The starting design was an antibody Fv directed at a DUF6894 family protein from Roseovarius. Its long CDR-H3 lay against a target helix and the neighbouring strands, while other CDRs gathered around an adjacent loop. All structures and outcomes described here were computed, and none was measured experimentally.

Target: MAHFYFDVNDGRKRSVDDYGVTYNIKDEAKQAAMRELSLIIRDDLPDGERANYVVTVRDETSTPIYVVMAAVMGESLLEYT

Starting design: VH: QVQLVQSGAEVKKPGSSVKVSCKASGGTFSGDHVSWVRQAPGQGLEWMGWINSYSGYPNYAQKFQGRVIITADESSNTAYMELNSLKSEDTAVYYCAKPGDGSRSWILRRLDKRVAIWGQGTMVTVSS VL: DIVLTQTPLSLPVSLGDQASISCRSSQSLLDEDGDTFLHWYLQKPGQSPKLLIYKVSNRESGVPDRFSGSGSGTDFTLKISRVEAEDLGVYFCSQVAKGGIQTFGAGTKLELK

Predicted starting complex, target first:
Amino acid sequence: MAHFYFDVNDGRKRSVDDYGVTYNIKDEAKQAAMRELSLIIRDDLPDGERANYVVTVRDETSTPIYVVMAAVMGESLLEYT
Amino acid sequence: QVQLVQSGAEVKKPGSSVKVSCKASGGTFSGDHVSWVRQAPGQGLEWMGWINSYSGYPNYAQKFQGRVIITADESSNTAYMELNSLKSEDTAVYYCAKPGDGSRSWILRRLDKRVAIWGQGTMVTVSS
Amino acid sequence: DIVLTQTPLSLPVSLGDQASISCRSSQSLLDEDGDTFLHWYLQKPGQSPKLLIYKVSNRESGVPDRFSGSGSGTDFTLKISRVEAEDLGVYFCSQVAKGGIQTFGAGTKLELK
């Protein structure tokens, strides 16, 4: 059983977690980070915007132990401007 | 919007226990941090602890450590607060509360630390 | 152990008055990331607390613009520019510390003269 912290960087703002969440094992925290990244992307569907998302999992010593990242990119194929 | 619906009022004798339920209606907790706060008659608000609804592991206020048990049951979409060894000074309205619904991710919902959604409260009276 | 001290404890007003409520913290609420998680609630008789202002000065959705919050460090103020009947009740300041630990002020009762 261990306590983990979940930081988010959405390319504009870095949000640092000081609550943490306790899980039985590290793999549960990794799975949570992946699931939450997908939900963050789904919320942040801006018009034609390119975005990079990073969720970082830290342990109770504040050491990063896992990172999950995604890039979202849209491009118009018929524009020359 | 998610609403928090709490169990009904209870009258208890000193030395007994009470278990108050808090059910999310119109949605789920979705990994939210569910907080428990009480208010004695004519008094201010007192934080008791919180639980993350996915992990099921609570964090308790020092004052209540050893007397309070906070749990969550994801299958029933319900959180619980149990207070043991009741005294007359535990007579209060007990509230559950959670972050607002501004994001699908519970990580983002708690970042500004506001607690926006409150249950209706459960009056617990401890008297002989 | 952060203690929030509200003044006054009772604030008698007439409708249309400006009202000002103070909340003072025993230690600075400015965290290492530059954030301050100082919030204001209104509790009307027989009701749950309602969030009005979060992070010092941000109005919660649906809160009228006659409510404003200000302050920094240890000293914070909630102002109501023109008190209406629906504004009567008890106002609490609250802070959220590291680990989600909450504390509340004792409350300020806004009541008619």

Residues were numbered sequentially along each chain, without an antibody numbering scheme. Heavy-chain Trp106, Ile107 and Leu108 covered a hydrophobic patch formed by target Phe6, Val8, Val21 and Ile40, and heavy-chain Ser105 and Trp106 hydrogen-bonded to target Glu36. On the target loop, Tyr19 rested against heavy-chain His33 and Trp50, while target Asp17 and Asp18 formed salt bridges with heavy-chain Arg110 and Lys113, respectively.

In trial 1, heavy-chain Ile107Val underperformed the starting design in silico. Isoleucine had lain against target Phe6 and Glu36, and valine, one carbon smaller, may have filled that space less well. The variant could not be placed reliably, leaving this unconfirmed.

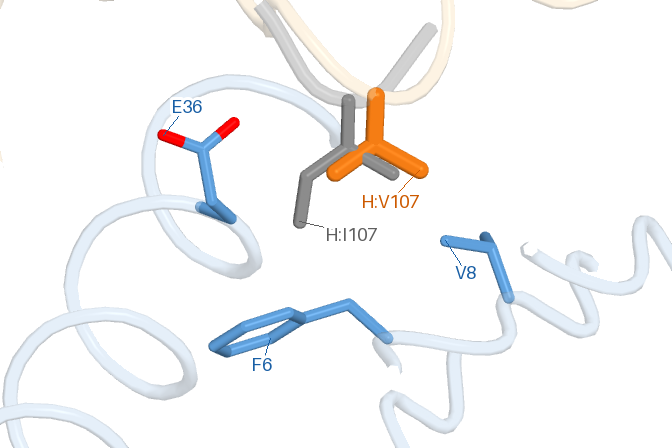
Heavy-chain Ile107Val near target Phe6, Val8 and Glu36, with the old side chain gray, the new one orange and target residues blue. In every panel, a dashed line is a polar contact in that particular model; the text goes by what most predictions agree on, which may be fewer bonds.

Trial 2 combined heavy-chain Trp106Tyr/Leu108Ile with light-chain Asp33Glu/Val96Leu and was expected to reduce affinity. Both heavy-chain swaps reshaped side chains on the hydrophobic patch, possibly loosening the fit. No dependable pose emerged, and no single swap could be blamed.

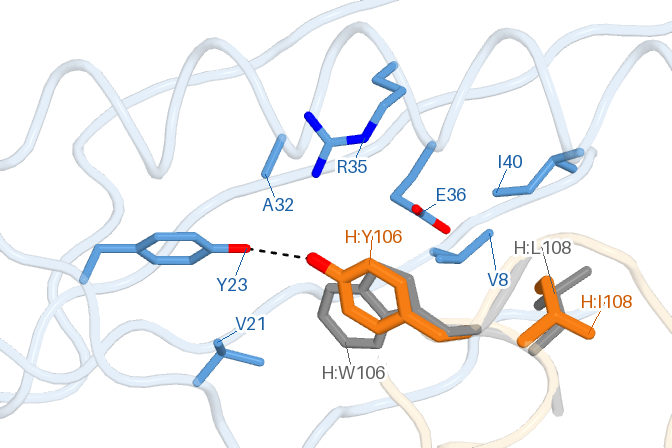
Heavy-chain Trp106Tyr/Leu108Ile near target Val8, Val21, Glu36 and Ile40.

Heavy-chain Ser55Asp, in trial 3, was expected to enhance affinity greatly. Serine had only grazed target Val21 and Thr22, whereas aspartate hydrogen-bonded to both the backbone and side chain of Thr22. Its carboxylate probably anchored CDR-H2 to this strand, where heavy-chain Tyr54 now also met target Val21. Although heavy-chain Arg104 lost its salt bridge to target Asp43, the swap was carried forward.

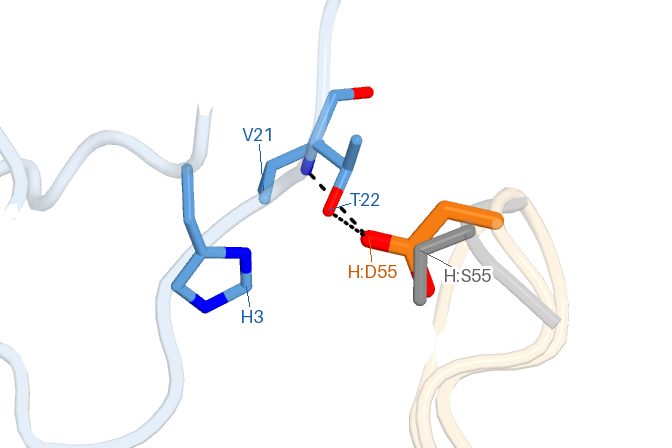
Heavy-chain Ser55Asp near target His3, Val21 and Thr22, with the old binder laid onto the new pose.

Trial 4, heavy-chain Arg110Trp, gave an expected weaker binder than the best design so far. Arginine had paired with target Asp17, touched Tyr19 and hydrogen-bonded to the Gly20 backbone; tryptophan contacted only target Val21. A bulky, rigid ring may have suited this polar loop poorly.

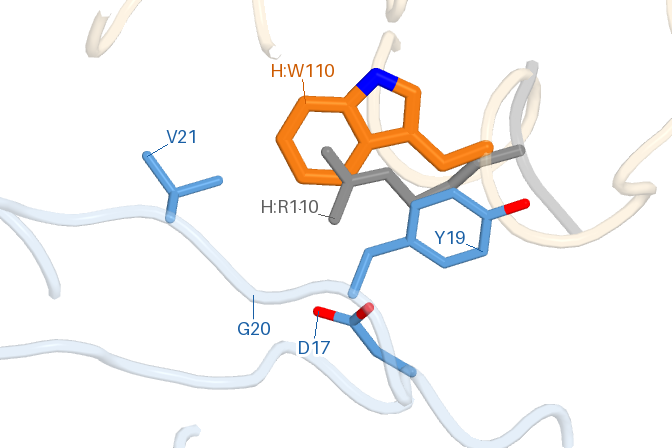
Heavy-chain Arg110Trp near target Asp17, Tyr19, Gly20 and Val21.

In trial 5, heavy-chain Arg104Glu/Trp106Pro with light-chain Asp33Phe/Gly100Pro underperformed severely in silico and yielded no reliable pose. Proline lacks both the aromatic ring that had covered target Phe6 and Val21 and a backbone NH for hydrogen bonding. That made heavy-chain Trp106Pro a plausible, though unisolated, cause.

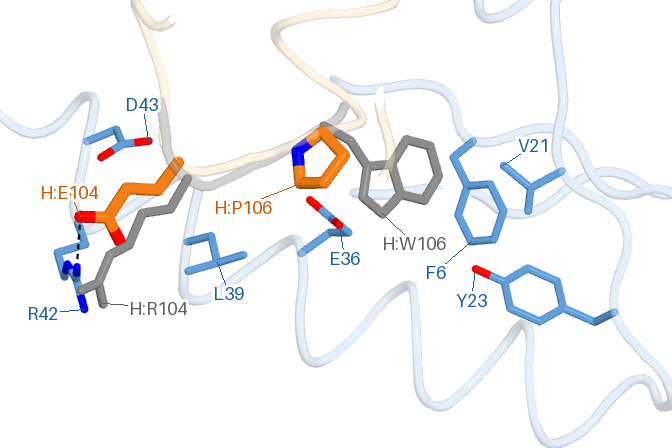
Heavy-chain Arg104Glu/Trp106Pro near target Phe6, Glu36, Arg42 and Asp43.

Trial 6 joined heavy-chain Asp55Tyr/Arg104Trp/Trp106Val to light-chain Asp33Tyr and was expected to reduce affinity sharply. It removed both the carboxylate holding target Thr22 and the ring over target Phe6. Either loss could have mattered, but the new contacts were too uncertain to interpret.

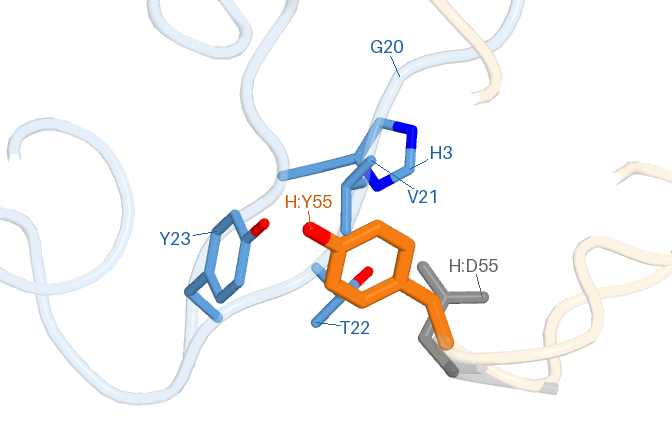
Heavy-chain Asp55Tyr near target His3, Val21 and Thr22, with the variant laid onto the earlier design's pose.

Heavy-chain His33Trp/Trp106Arg/Leu111Met with light-chain Lys98Tyr, in trial 7, was expected to be a much weaker binder. Heavy-chain Arg106 gained a salt bridge to target Glu36, but gave up Phe6 and Val21 and brought its positive charge close to target Arg35. These costs may have outweighed the broader reach of heavy-chain Met111 across target Val8 and Ser15 to Asp17.

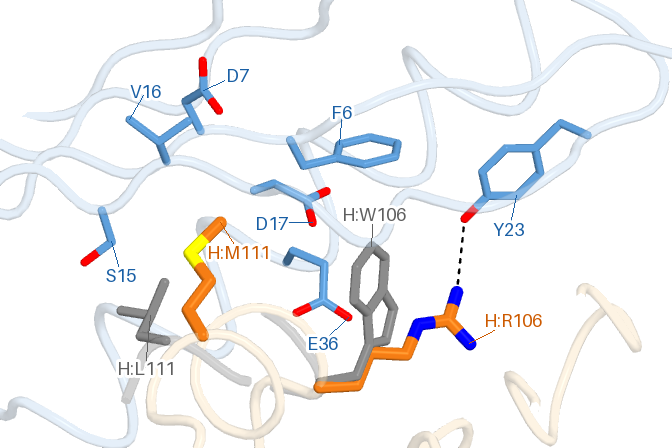
Heavy-chain Trp106Arg/Leu111Met near target Phe6, Ser15, Asp17 and Glu36.

In trial 8, heavy-chain Trp106Phe outperformed the best design so far in silico and was retained. Phenylalanine lost the side-chain hydrogen bond to target Glu36 but preserved the backbone one, along with the contacts to target Phe6 and Val21. The smaller ring apparently let its neighbours settle: heavy-chain Ile107 reached target Val55 and added a backbone hydrogen bond to Glu36, and heavy-chain Leu108 met target Asp44.

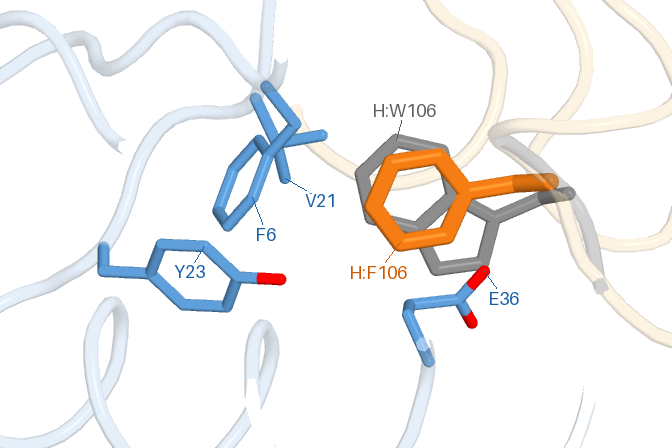
Heavy-chain Trp106Phe near target Phe6, Val21, Tyr23 and Glu36.

Trial 9, heavy-chain Tyr54Leu/Asp55Lys/Arg104Tyr with light-chain Gly100Arg, underperformed by a wide margin in silico. Lysine cannot accept hydrogen bonds from target Thr22 as aspartate could, which may have contributed. The variant had no trustworthy pose with which to check this.

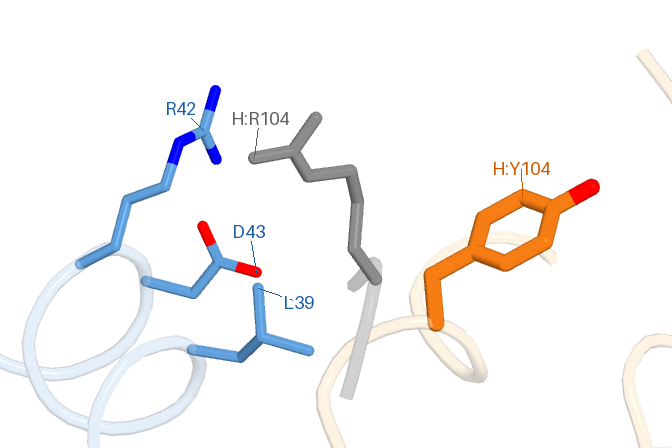
Heavy-chain Arg104Tyr near target Leu39, Arg42 and Asp43, with the variant laid onto the earlier design's pose.

For trial 10, heavy-chain Phe106Tyr/Ile107His/Leu111Ala with light-chain Gly34Glu was expected to reduce affinity greatly. Heavy-chain Ile107 had nestled among target Phe6, Val8, Ile40 and Val55, an environment probably ill suited to polar histidine or a neighbouring tyrosine hydroxyl. The complex could not be modelled with confidence.

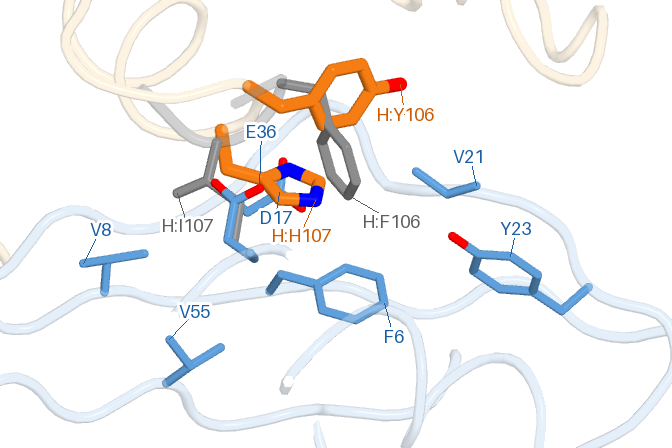
Heavy-chain Phe106Tyr/Ile107His near target Phe6, Val8, Glu36 and Val55.

Heavy-chain Lys113Arg, in trial 11, was expected to be a weaker binder. Arginine kept the salt bridge to target Asp18 and touched Tyr19, but lost lysine's hydrogen bond to the target Val16 backbone. Heavy-chain Ile107 and Leu108 also lost contact with target Val55 and Asp44, suggesting that the larger charged group shifted CDR-H3.

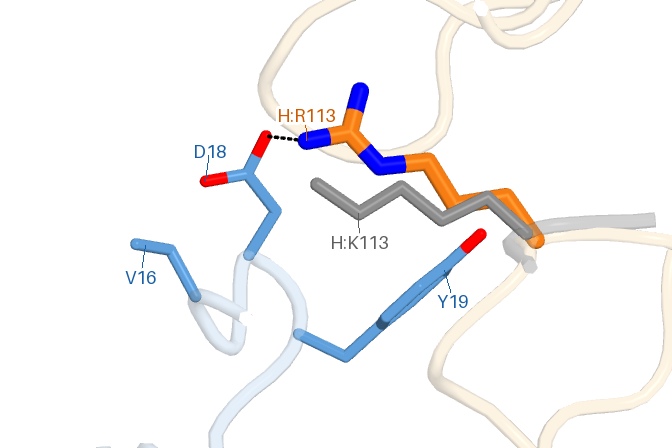
Heavy-chain Lys113Arg near target Val16, Asp18 and Tyr19.

Trial 12 introduced heavy-chain Gly31Tyr/Ser53Thr/Arg110Asn/Leu111Met, which was expected to enhance affinity and was carried forward. Where glycine had made no steady contact, heavy-chain Tyr31 lay against target Val21 and Tyr23 and hydrogen-bonded to the latter. Heavy-chain Met111 rested on target Lys13 and Ser15, whereas leucine had only brushed the surface. Heavy-chain Thr53 and Asn110 made no lasting contact, so the salt bridge to target Asp17 was dispensable in this combination. The added packing was a likely source of the gain, although no swap was tested alone.

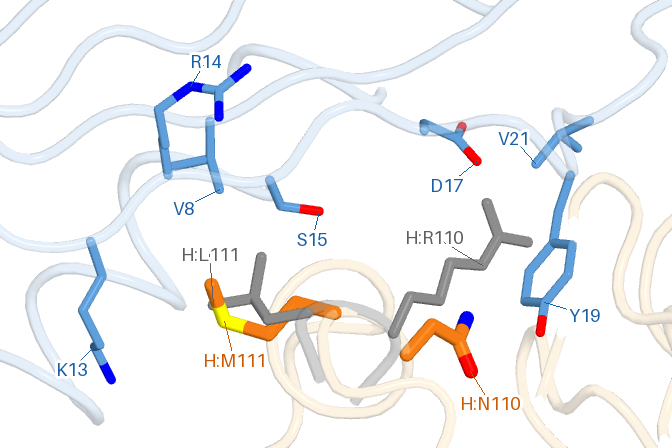
Heavy-chain Arg110Asn/Leu111Met near target Lys13, Ser15, Asp17 and Tyr19.

In trial 13, light-chain Asp35Asn was expected to leave affinity about unchanged and was not kept. Both residues merely skimmed target Arg14, so the charge seemed to contribute little.

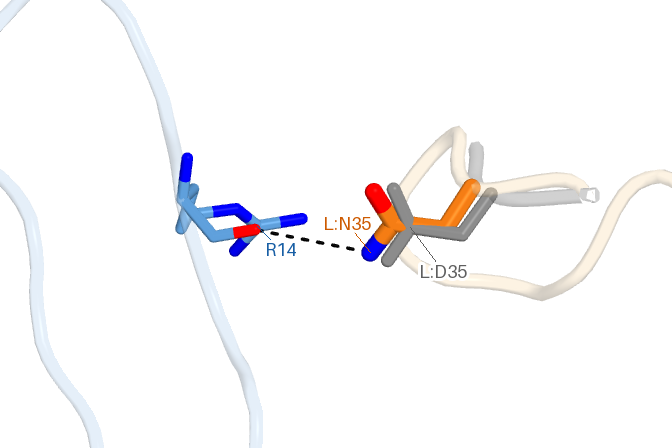
Light-chain Asp35Asn near target Arg14.

Heavy-chain Pro58Ala, in trial 14, roughly matched the best design so far in silico and was set aside. Neither proline nor alanine made steady contact with the target.

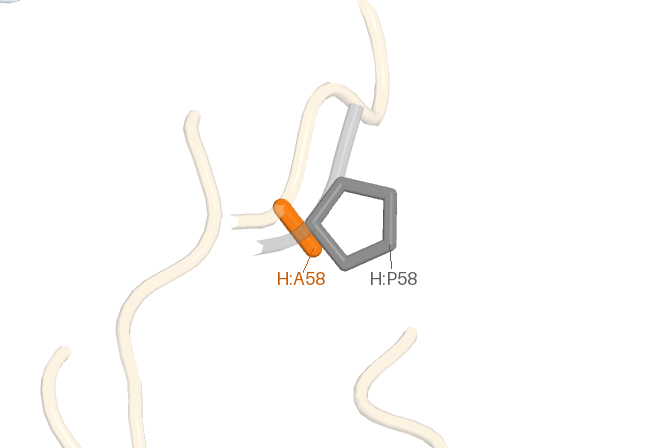
Heavy-chain Pro58Ala, with no target residue close enough to be drawn.

Trial 15, light-chain Gly99Ile, was expected to bind about equally well and was not adopted. Glycine's backbone hydrogen bond to target Asp18 gave way to a glancing contact with Tyr19, and light-chain Asp31 and Asp33 came near the like-charged target Asp18. The contacts did not clearly explain why this cost so little.

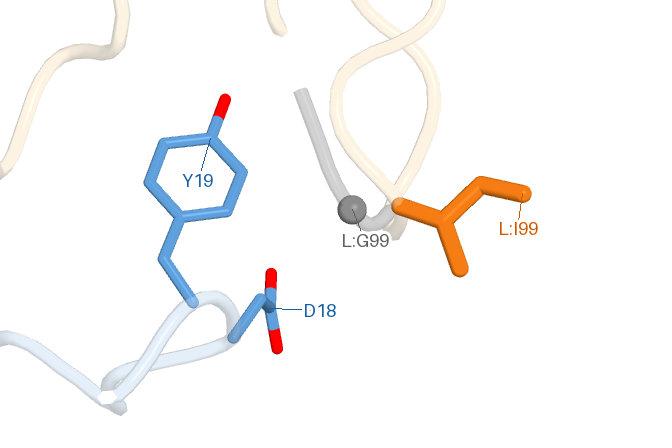
Light-chain Gly99Ile near target Asp18 and Tyr19.

In trial 16, heavy-chain Tyr31Gly/His33Phe/Asn52Val/Ser105Gly underperformed heavily in silico. The glycines removed side chains that had hydrogen-bonded to target Tyr23 and Glu36, and may also have made the CDRs more flexible. No credible pose was obtained, and the individual effects remained unresolved.

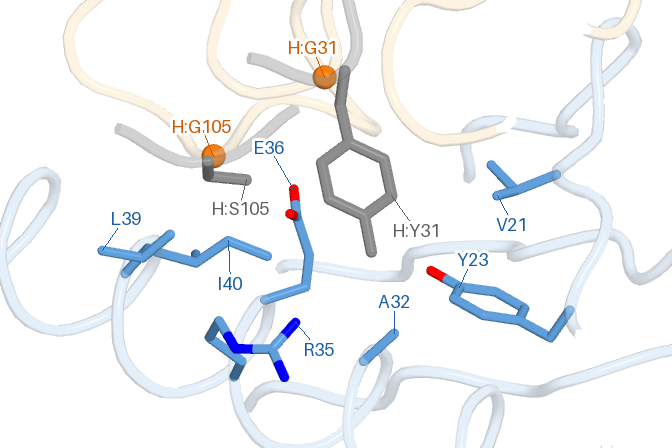
Heavy-chain Tyr31Gly/Ser105Gly near target Val21, Tyr23, Glu36 and Leu39.

The best design overall came from trial 12 and carried heavy-chain Gly31Tyr/Ser53Thr/Ser55Asp/Trp106Phe/Arg110Asn/Leu111Met, with the light chain unchanged. Its interface was confidently modelled, and it was expected to be a much stronger binder than the starting design.

Final design: VH: QVQLVQSGAEVKKPGSSVKVSCKASGGTFSYDHVSWVRQAPGQGLEWMGWINTYDGYPNYAQKFQGRVIITADESSNTAYMELNSLKSEDTAVYYCAKPGDGSRSFILRNMDKRVAIWGQGTMVTVSS VL: DIVLTQTPLSLPVSLGDQASISCRSSQSLLDEDGDTFLHWYLQKPGQSPKLLIYKVSNRESGVPDRFSGSGSGTDFTLKISRVEAEDLGVYFCSQVAKGGIQTFGAGTKLELK

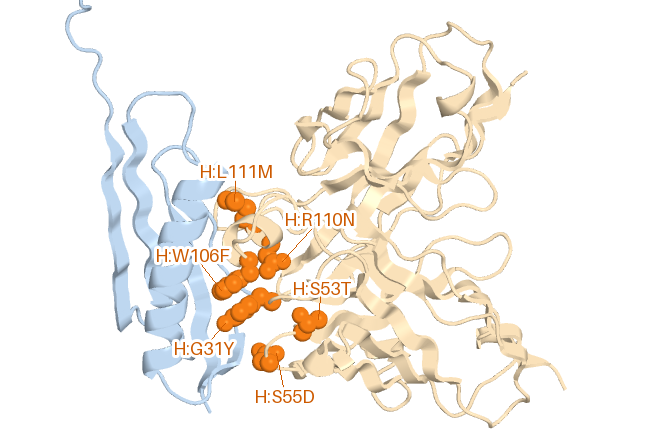
The whole final complex, with the target pale blue, the binder pale orange and side chains that differ from the start as orange spheres.

Against this target, the predictions favored a nonpolar CDR-H3 tip flanked by polar anchors. Heavy-chain positions 106 and 107 did best as phenylalanine and isoleucine, covering the patch around target Phe6 while their backbones and heavy-chain Ser105 held target Glu36. The clearest single gain came from a short hydrogen-bond acceptor, heavy-chain Asp55, facing target Thr22, and lysine was preferred to arginine at heavy-chain 113 beside target Asp18. An aromatic heavy-chain Tyr31 against target Tyr23 and a flexible heavy-chain Met111 along the target loop were supported only as part of a group. The predictions disfavored valine at heavy-chain 107 and tryptophan at heavy-chain 110, as well as combinations that replaced heavy-chain Asp55, stripped the ring from heavy-chain 106 or put polar groups onto the hydrophobic patch.